Researcher: A phenylalanine near the end of the target chain offers its ring to several binder side chains at once. The target is a bacterial DUF2004 domain-containing protein, and the starting design is a 74-residue minibinder.

Target: MDIEDFDFYEDDEGISVNIVFDIFNENKIKVIYLESDSSDEKMVSDINFILKNQNEFLKLSEERIASYVYSVYKNKDVSFKLMKVYISPDIENEFGFLFRWSGDTEHGIGIKFSGLSVKKIGSSEIAFL

Starting design: MTATERAQAIIEEYRRLGVSSDSQFDAARIRVLRALADESEEVKARYVAALKAVFDEQARRRGEPPKRFNPLRD

Computed backbone of the complex, before any changes:
Amino acid sequence: MDIEDFDFYEDDEGISVNIVFDIFNENKIKVIYLESDSSDEKMVSDINFILKNQNEFLKLSEERIASYVYSVYKNKDVSFKLMKVYISPDIENEFGFLFRWSGDTEHGIGIKFSGLSVKKIGSSEIAFL
Amino acid sequence: MTATERAQAIIEEYRRLGVSSDSQFDAARIRVLRALADESEEVKARYVAALKAVFDEQARRRGEPPKRFNPLRD
């Protein structure tokens, strides 16, 4: 998709767009461009990269969330929902995924990706820091 | 500009705006934490508390409850 195909808007969180990531969610997901006052080709390129690789991102997310929830909460029954994606304007191929999960609907789980590698998993702040 | 100076500038920006919405608090908290990304947890907590105090005072003047951070908010 090209830059003109996206309906970017600005709100309290910054430059944003709502995208359907079919593999994750039937509903649109808010994608936020961190600390930028305008959309650009990098934001579009990163969205297209995520769209192209959704199956691998889901697989990695499932594996790491299950491990994290078990290690921290000793809970084996996990369902989760992707809520937001954060894109870094300055760091190449860095994405933050913010999840709601069955045991915590307020604070969430964040995964920081570098390309198709999990860089860090933790609380929601991992997704946007 | 140092990280703490940047965080303070963000707090003063929101003080000047006079805002109290939950979504603005969530966004402001993210901005403050990003400015302080390399700082200690003690420093982060201090500036987040200062930001919350600004929002809570503005909310109080409007008869609204204290603000809570919820990044999962729709």

How do they meet?

Modeller: All structures and binding effects here come from computation rather than experiment. That ring is target Phe128, contacted by Ile30 and Leu33 of the binder's second helix and Phe69 of its tail loop. Binder Arg34 forms a salt bridge with target Glu35 and hydrogen-bonds to the Phe128 backbone.

Researcher: What does S23K+I30W do?

Modeller: Predicted affinity falls sharply. Binder loop residue Ser23 originally hydrogen-bonds to target Asp12, while Ile30 rests on the ring. The variant cannot be placed reliably on the target, and either change could be responsible.

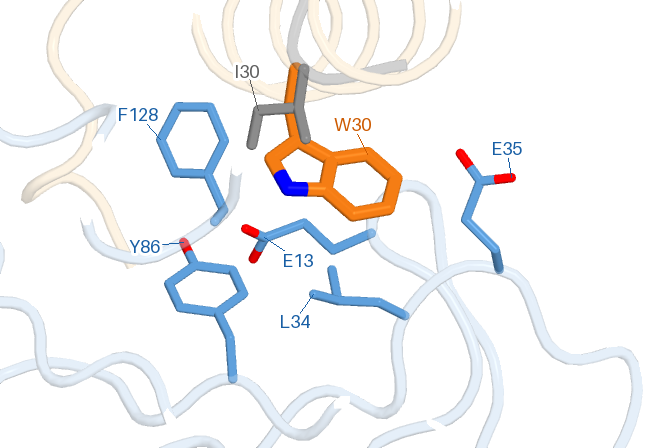
I30W is shown near target Glu13, Tyr86 and Phe128, with the old side chain gray, the new one orange and target residues blue. Dashes in these pictures mark polar contacts in a single prediction; only those that persist from model to model count as bonds in the text.

Researcher: And I30Y alone?

Modeller: It scores far below the starting design. With tyrosine replacing the isoleucine against target Phe128, no dependable binding arrangement emerges, which suggests there is too little room for an aromatic ring.

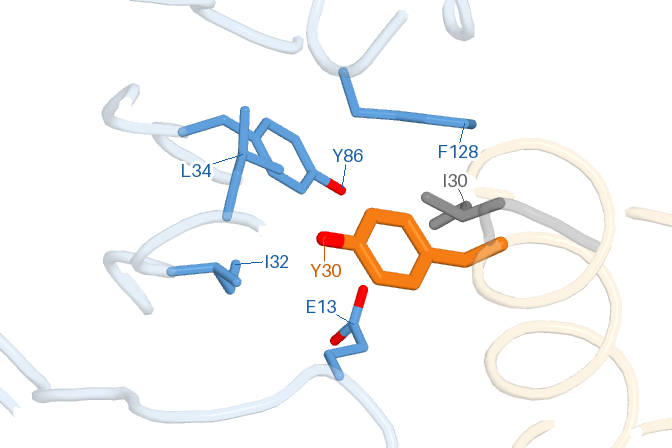
I30Y is shown with target Glu13, Tyr86 and Phe128.

Researcher: What about R34H+L72F?

Modeller: That brings a large predicted loss. Histidine is shorter than arginine and mostly neutral, so it may not sustain the bridge to target Glu35. In the binder's tail, phenylalanine replaces a leucine lying against target Met83, Leu98 and Arg100. The new contacts are uncertain, and the two effects cannot be separated.

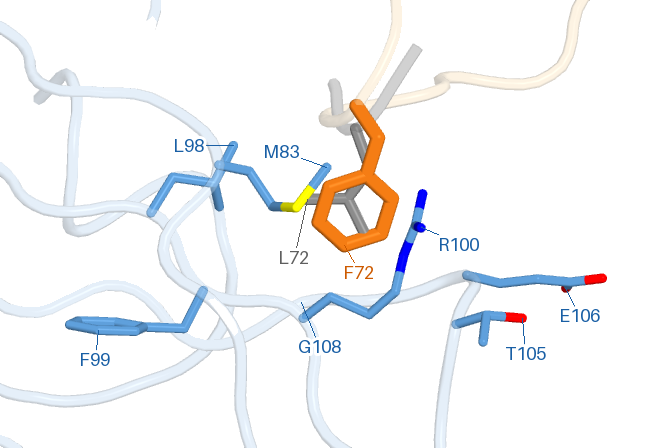
L72F appears among target Met83, Leu98 and Arg100.

Researcher: How does I30W+N70K fare?

Modeller: It is a much poorer predicted binder, with no trustworthy placement. Binder Asn70, in the tail, only grazes target Glu106 beforehand. Crowding by tryptophan would fit the I30Y result, though the lysine may contribute.

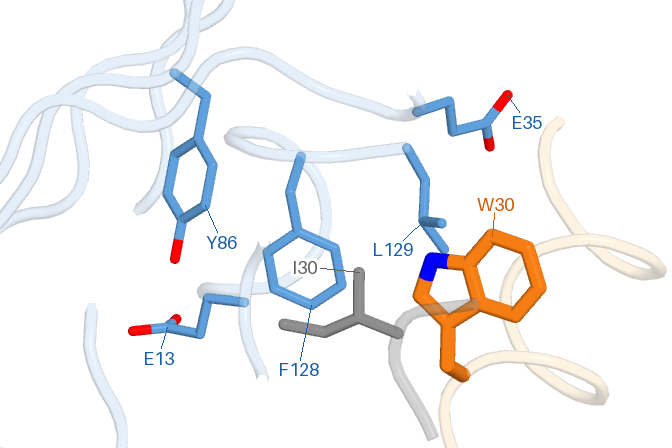
I30W is drawn beside target Tyr86, Phe128 and Leu129.

Researcher: And A50E+D74N?

Modeller: Predicted affinity increases, making this the current lead. Binder position 50, in the third helix, has no lasting target contact as either residue. At the tail's tip, Asn74 brushes target Lys30, where aspartate had no steady partner. Binder Asn70 also settles against target Glu106, and binder Leu72 against target Gly108. These small shifts do not reveal which change helps.

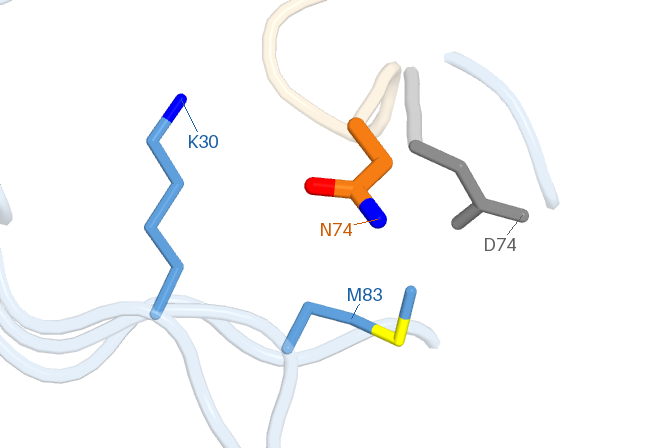
D74N is shown near target Lys30 and Met83.

Researcher: What happens with S23H+I30E on that lead?

Modeller: Predicted affinity decreases steeply, and the complex has no reliable geometry. The binder gives up the serine that bonds to target Asp12 and puts a carboxylate where isoleucine meets target Phe128. A charge plausibly suits that nonpolar contact poorly, but neither change is isolated.

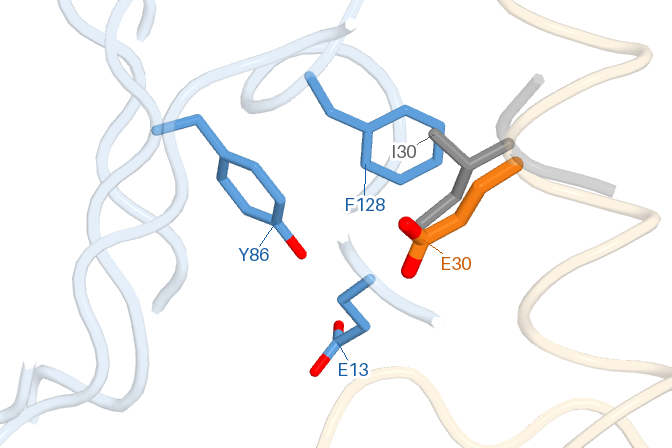
I30E appears with target Glu13, Tyr86 and Phe128.

Researcher: What of L33W+R34K?

Modeller: It scores far below the current lead and finds no clear seat on the target. Tryptophan adds bulk where binder Leu33 meets target Phe128. Lysine keeps the positive charge but lacks arginine's flat, branched set of hydrogen-bond donors. Either could matter.

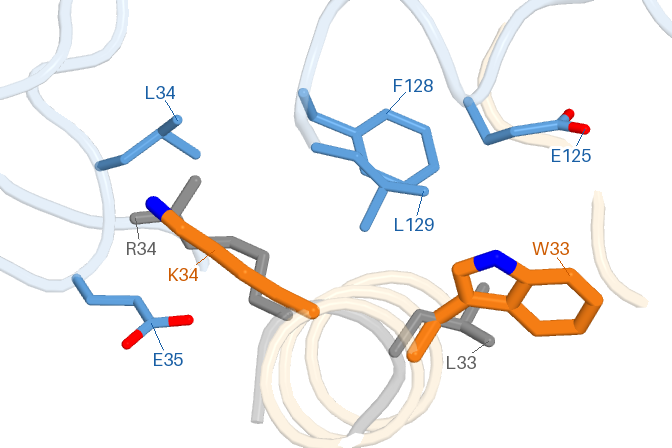
L33W+R34K is shown with target Glu35, Glu125 and Phe128.

Researcher: And R34M+P71I?

Modeller: The predicted loss is large, with no credible arrangement to inspect. Methionine cannot form the salt bridge. Binder Pro71 lies against target Leu98 and Ser124, its backbone bonded to target Lys84, so replacing its rigid ring might also loosen the tail.

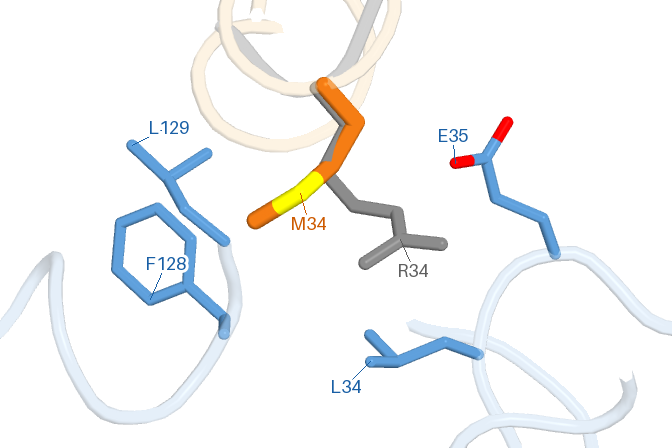
R34M, overlaid on the earlier design's pose, is shown with target Leu34, Glu35 and Phe128.

Researcher: What does R34Y do by itself?

Modeller: Predicted affinity falls a long way. Binder Tyr34 still contacts target Leu34 and Glu35, but the salt bridge and the bond to the target Phe128 backbone disappear. Binder Ser23 also loses its bond to target Asp12, while binder Leu33 gains contact with target Leu129. Packing apparently cannot replace arginine's polar interactions.

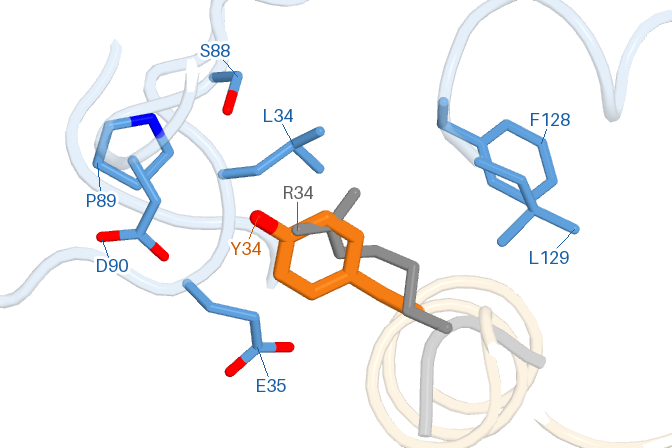
R34Y is drawn with target Leu34, Glu35, Phe128 and Leu129.

Researcher: How about L72Y?

Modeller: It is a better predicted binder and becomes the current lead. Binder Tyr72 keeps leucine's contacts with target Met83, Arg100 and Gly108 and adds a hydrogen bond to the Gly108 backbone. Some packing goes, including that with target Leu98 and between binder Asn70 and target Glu106. The new bond, which leucine's side chain cannot make, probably outweighs this.

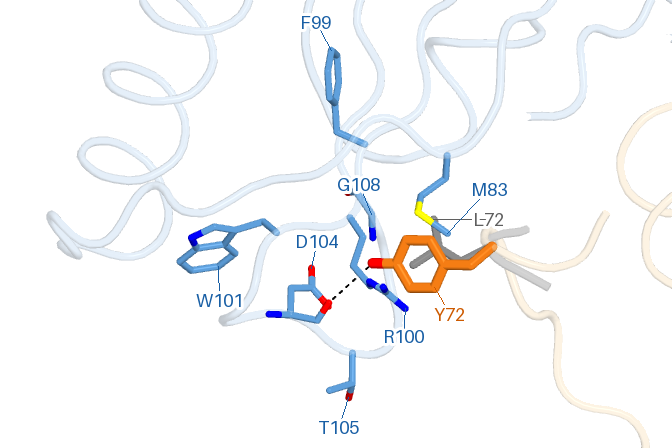
L72Y appears among target Met83, Arg100, Thr105 and Gly108.

Researcher: And F25L+I30V?

Modeller: There is a predicted gain, and both changes carry forward. Both lie in the second helix, where position 25 has no persistent target contact before or after. The smaller binder Val30 retains target Glu13 and Phe128 but leaves Tyr86. Target Asp12 exchanges binder Ser23 and Ala27 for a hydrogen bond from Tyr14 and packing from Arg31. Binder Tyr72 reaches target Leu98, while Arg34 leaves target Leu129. The helix may sit differently, but neither change can take sole credit.

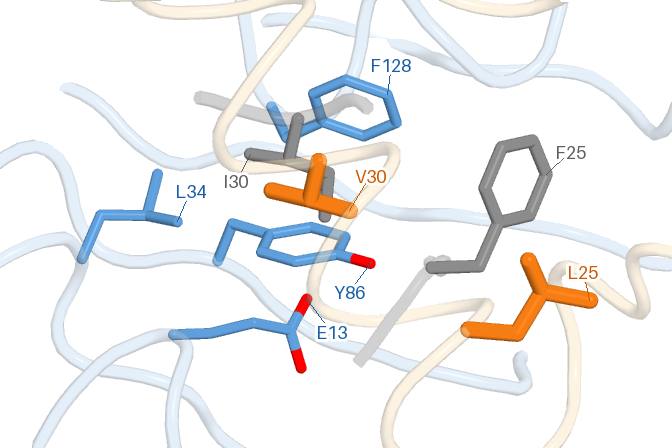
F25L+I30V is shown with target Glu13, Tyr86 and Phe128.

Researcher: What does Q24N give?

Modeller: Predicted affinity rises, so this is now the current lead. The shortened loop side chain trades a glancing contact with target Asp12 for one with target Lys30. Farther away, binder Arg68 regains its original salt bridge with target Glu106. That may help, though the local contacts explain little.

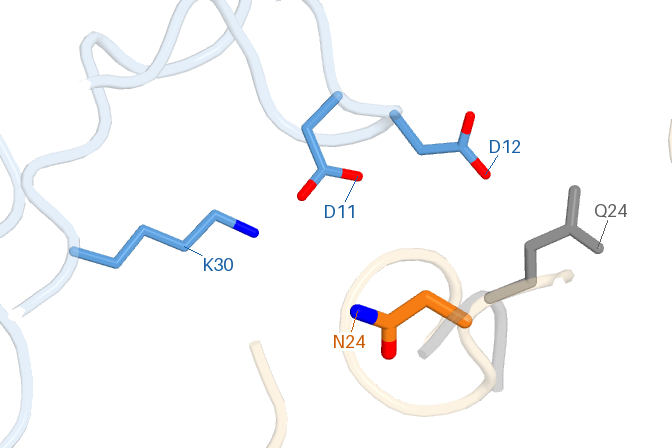
Q24N is drawn near target Asp11, Asp12 and Lys30.

Researcher: And T2S?

Modeller: Predicted affinity is essentially unchanged, and the lead keeps threonine. Neither residue, in the binder's opening loop, holds a contact with the target.

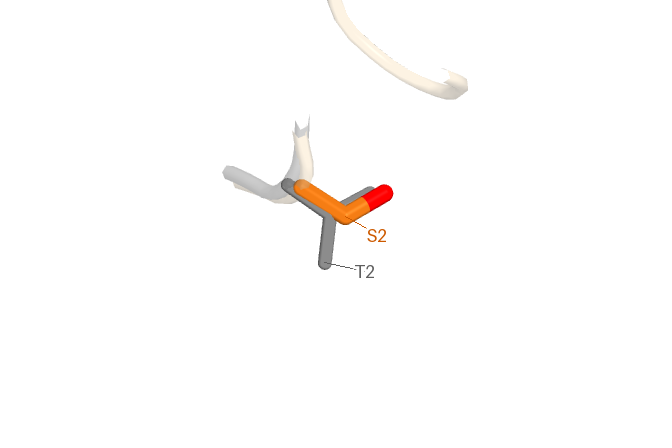
T2S is shown with no target residue close enough to draw.

Researcher: How does R34Y behave on the current lead?

Modeller: It again scores far lower. Arginine's bonds to target Glu35 and Phe128 are still present in the lead, and this time the tyrosine variant cannot even be positioned with confidence.

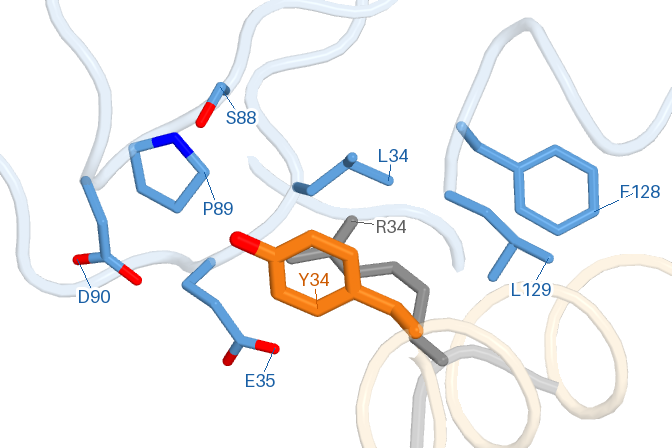
R34Y appears beside target Glu35, Pro89 and Phe128.

Researcher: What about V30H+R34L?

Modeller: Predicted affinity decreases greatly, leaving the new contacts unresolved. Histidine puts a larger, polar ring where valine meets target Glu13 and Phe128, and leucine offers no charge to target Glu35. Losing arginine could be enough, but histidine's share is unknown.

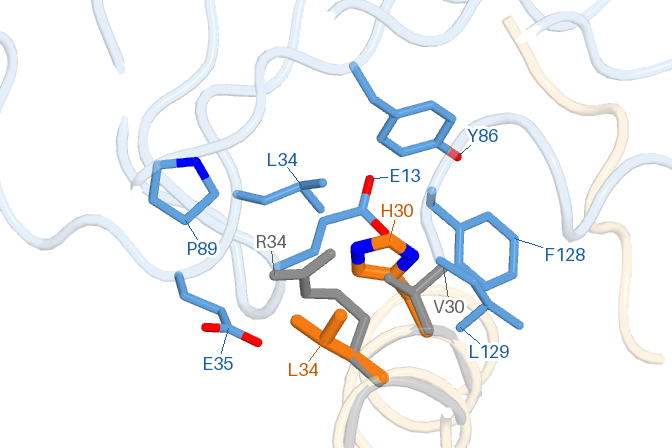
V30H+R34L, overlaid on the earlier design's pose, is shown with target Glu13, Glu35 and Phe128.

Researcher: And Y72T?

Modeller: It scores about level with the current lead, which keeps tyrosine. Binder Thr72 gives up target Met83 and Gly108, but still contacts Leu98 and Arg100, retains a bond to the Thr105 backbone and adds hydrogen bonding to Arg100. Binder Asn24 and Asn70 gain bonds to target Asp12 and Thr105, respectively. Hydrogen bonding may matter more here than the ring.

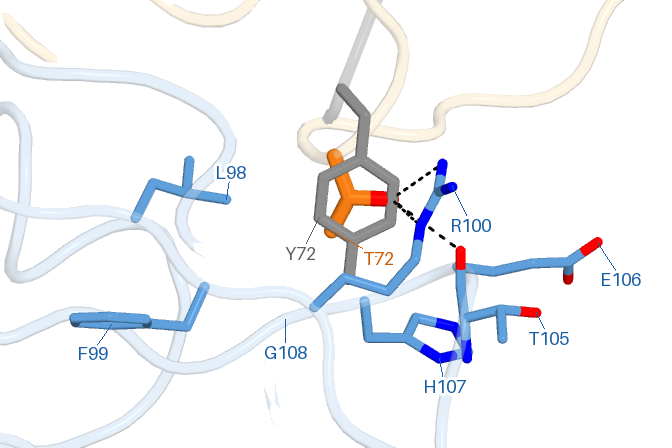
Y72T is drawn among target Leu98, Arg100 and Thr105.

Researcher: What does R34M do alone?

Modeller: It causes a large predicted loss, with no convincing bound arrangement. Methionine is long and flexible but cannot reproduce arginine's bonds to target Glu35 and Phe128, so reach alone seems insufficient.

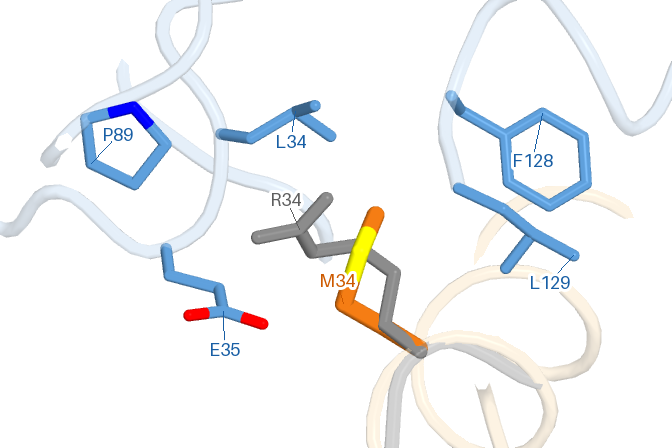
R34M, overlaid on the earlier design's pose, appears with target Glu35, Pro89 and Phe128.

Researcher: Which design is best overall?

Modeller: The one carrying Q24N+F25L+I30V+A50E+L72Y+D74N. It is a far better predicted binder than the start, with a confidently modelled interface.

Its sequence: MTATERAQAIIEEYRRLGVSSDSNLDAARVRVLRALADESEEVKARYVAELKAVFDEQARRRGEPPKRFNPYRN

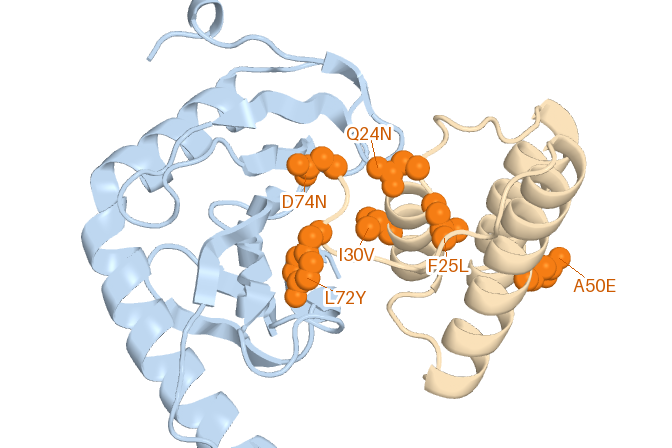
The final complex has the target pale blue, the binder pale orange and side chains that differ from the start as orange spheres.

Researcher: What does this target want from a binder?

Modeller: The predictions favor arginine at binder position 34, bonded to target Glu35 and the Phe128 backbone, with aliphatic side chains such as Val30 and Leu33 against that ring. At binder position 72 they favor tyrosine or threonine, which combine packing against target Leu98 and Arg100 with hydrogen bonding to the adjoining loop.

Around these, the modelled binder's Arg29 and Arg68 pair with target Glu125 and Glu106, its Tyr14 bonds to target Asp12, and its Pro71 and Arg73 backbones bond to target Lys84, though no variant isolates their contributions. The predictions argue against replacing Arg34 or putting tyrosine at position 30. Other bulky or polar residues at 30 also look unfavorable, on the weaker evidence of paired changes.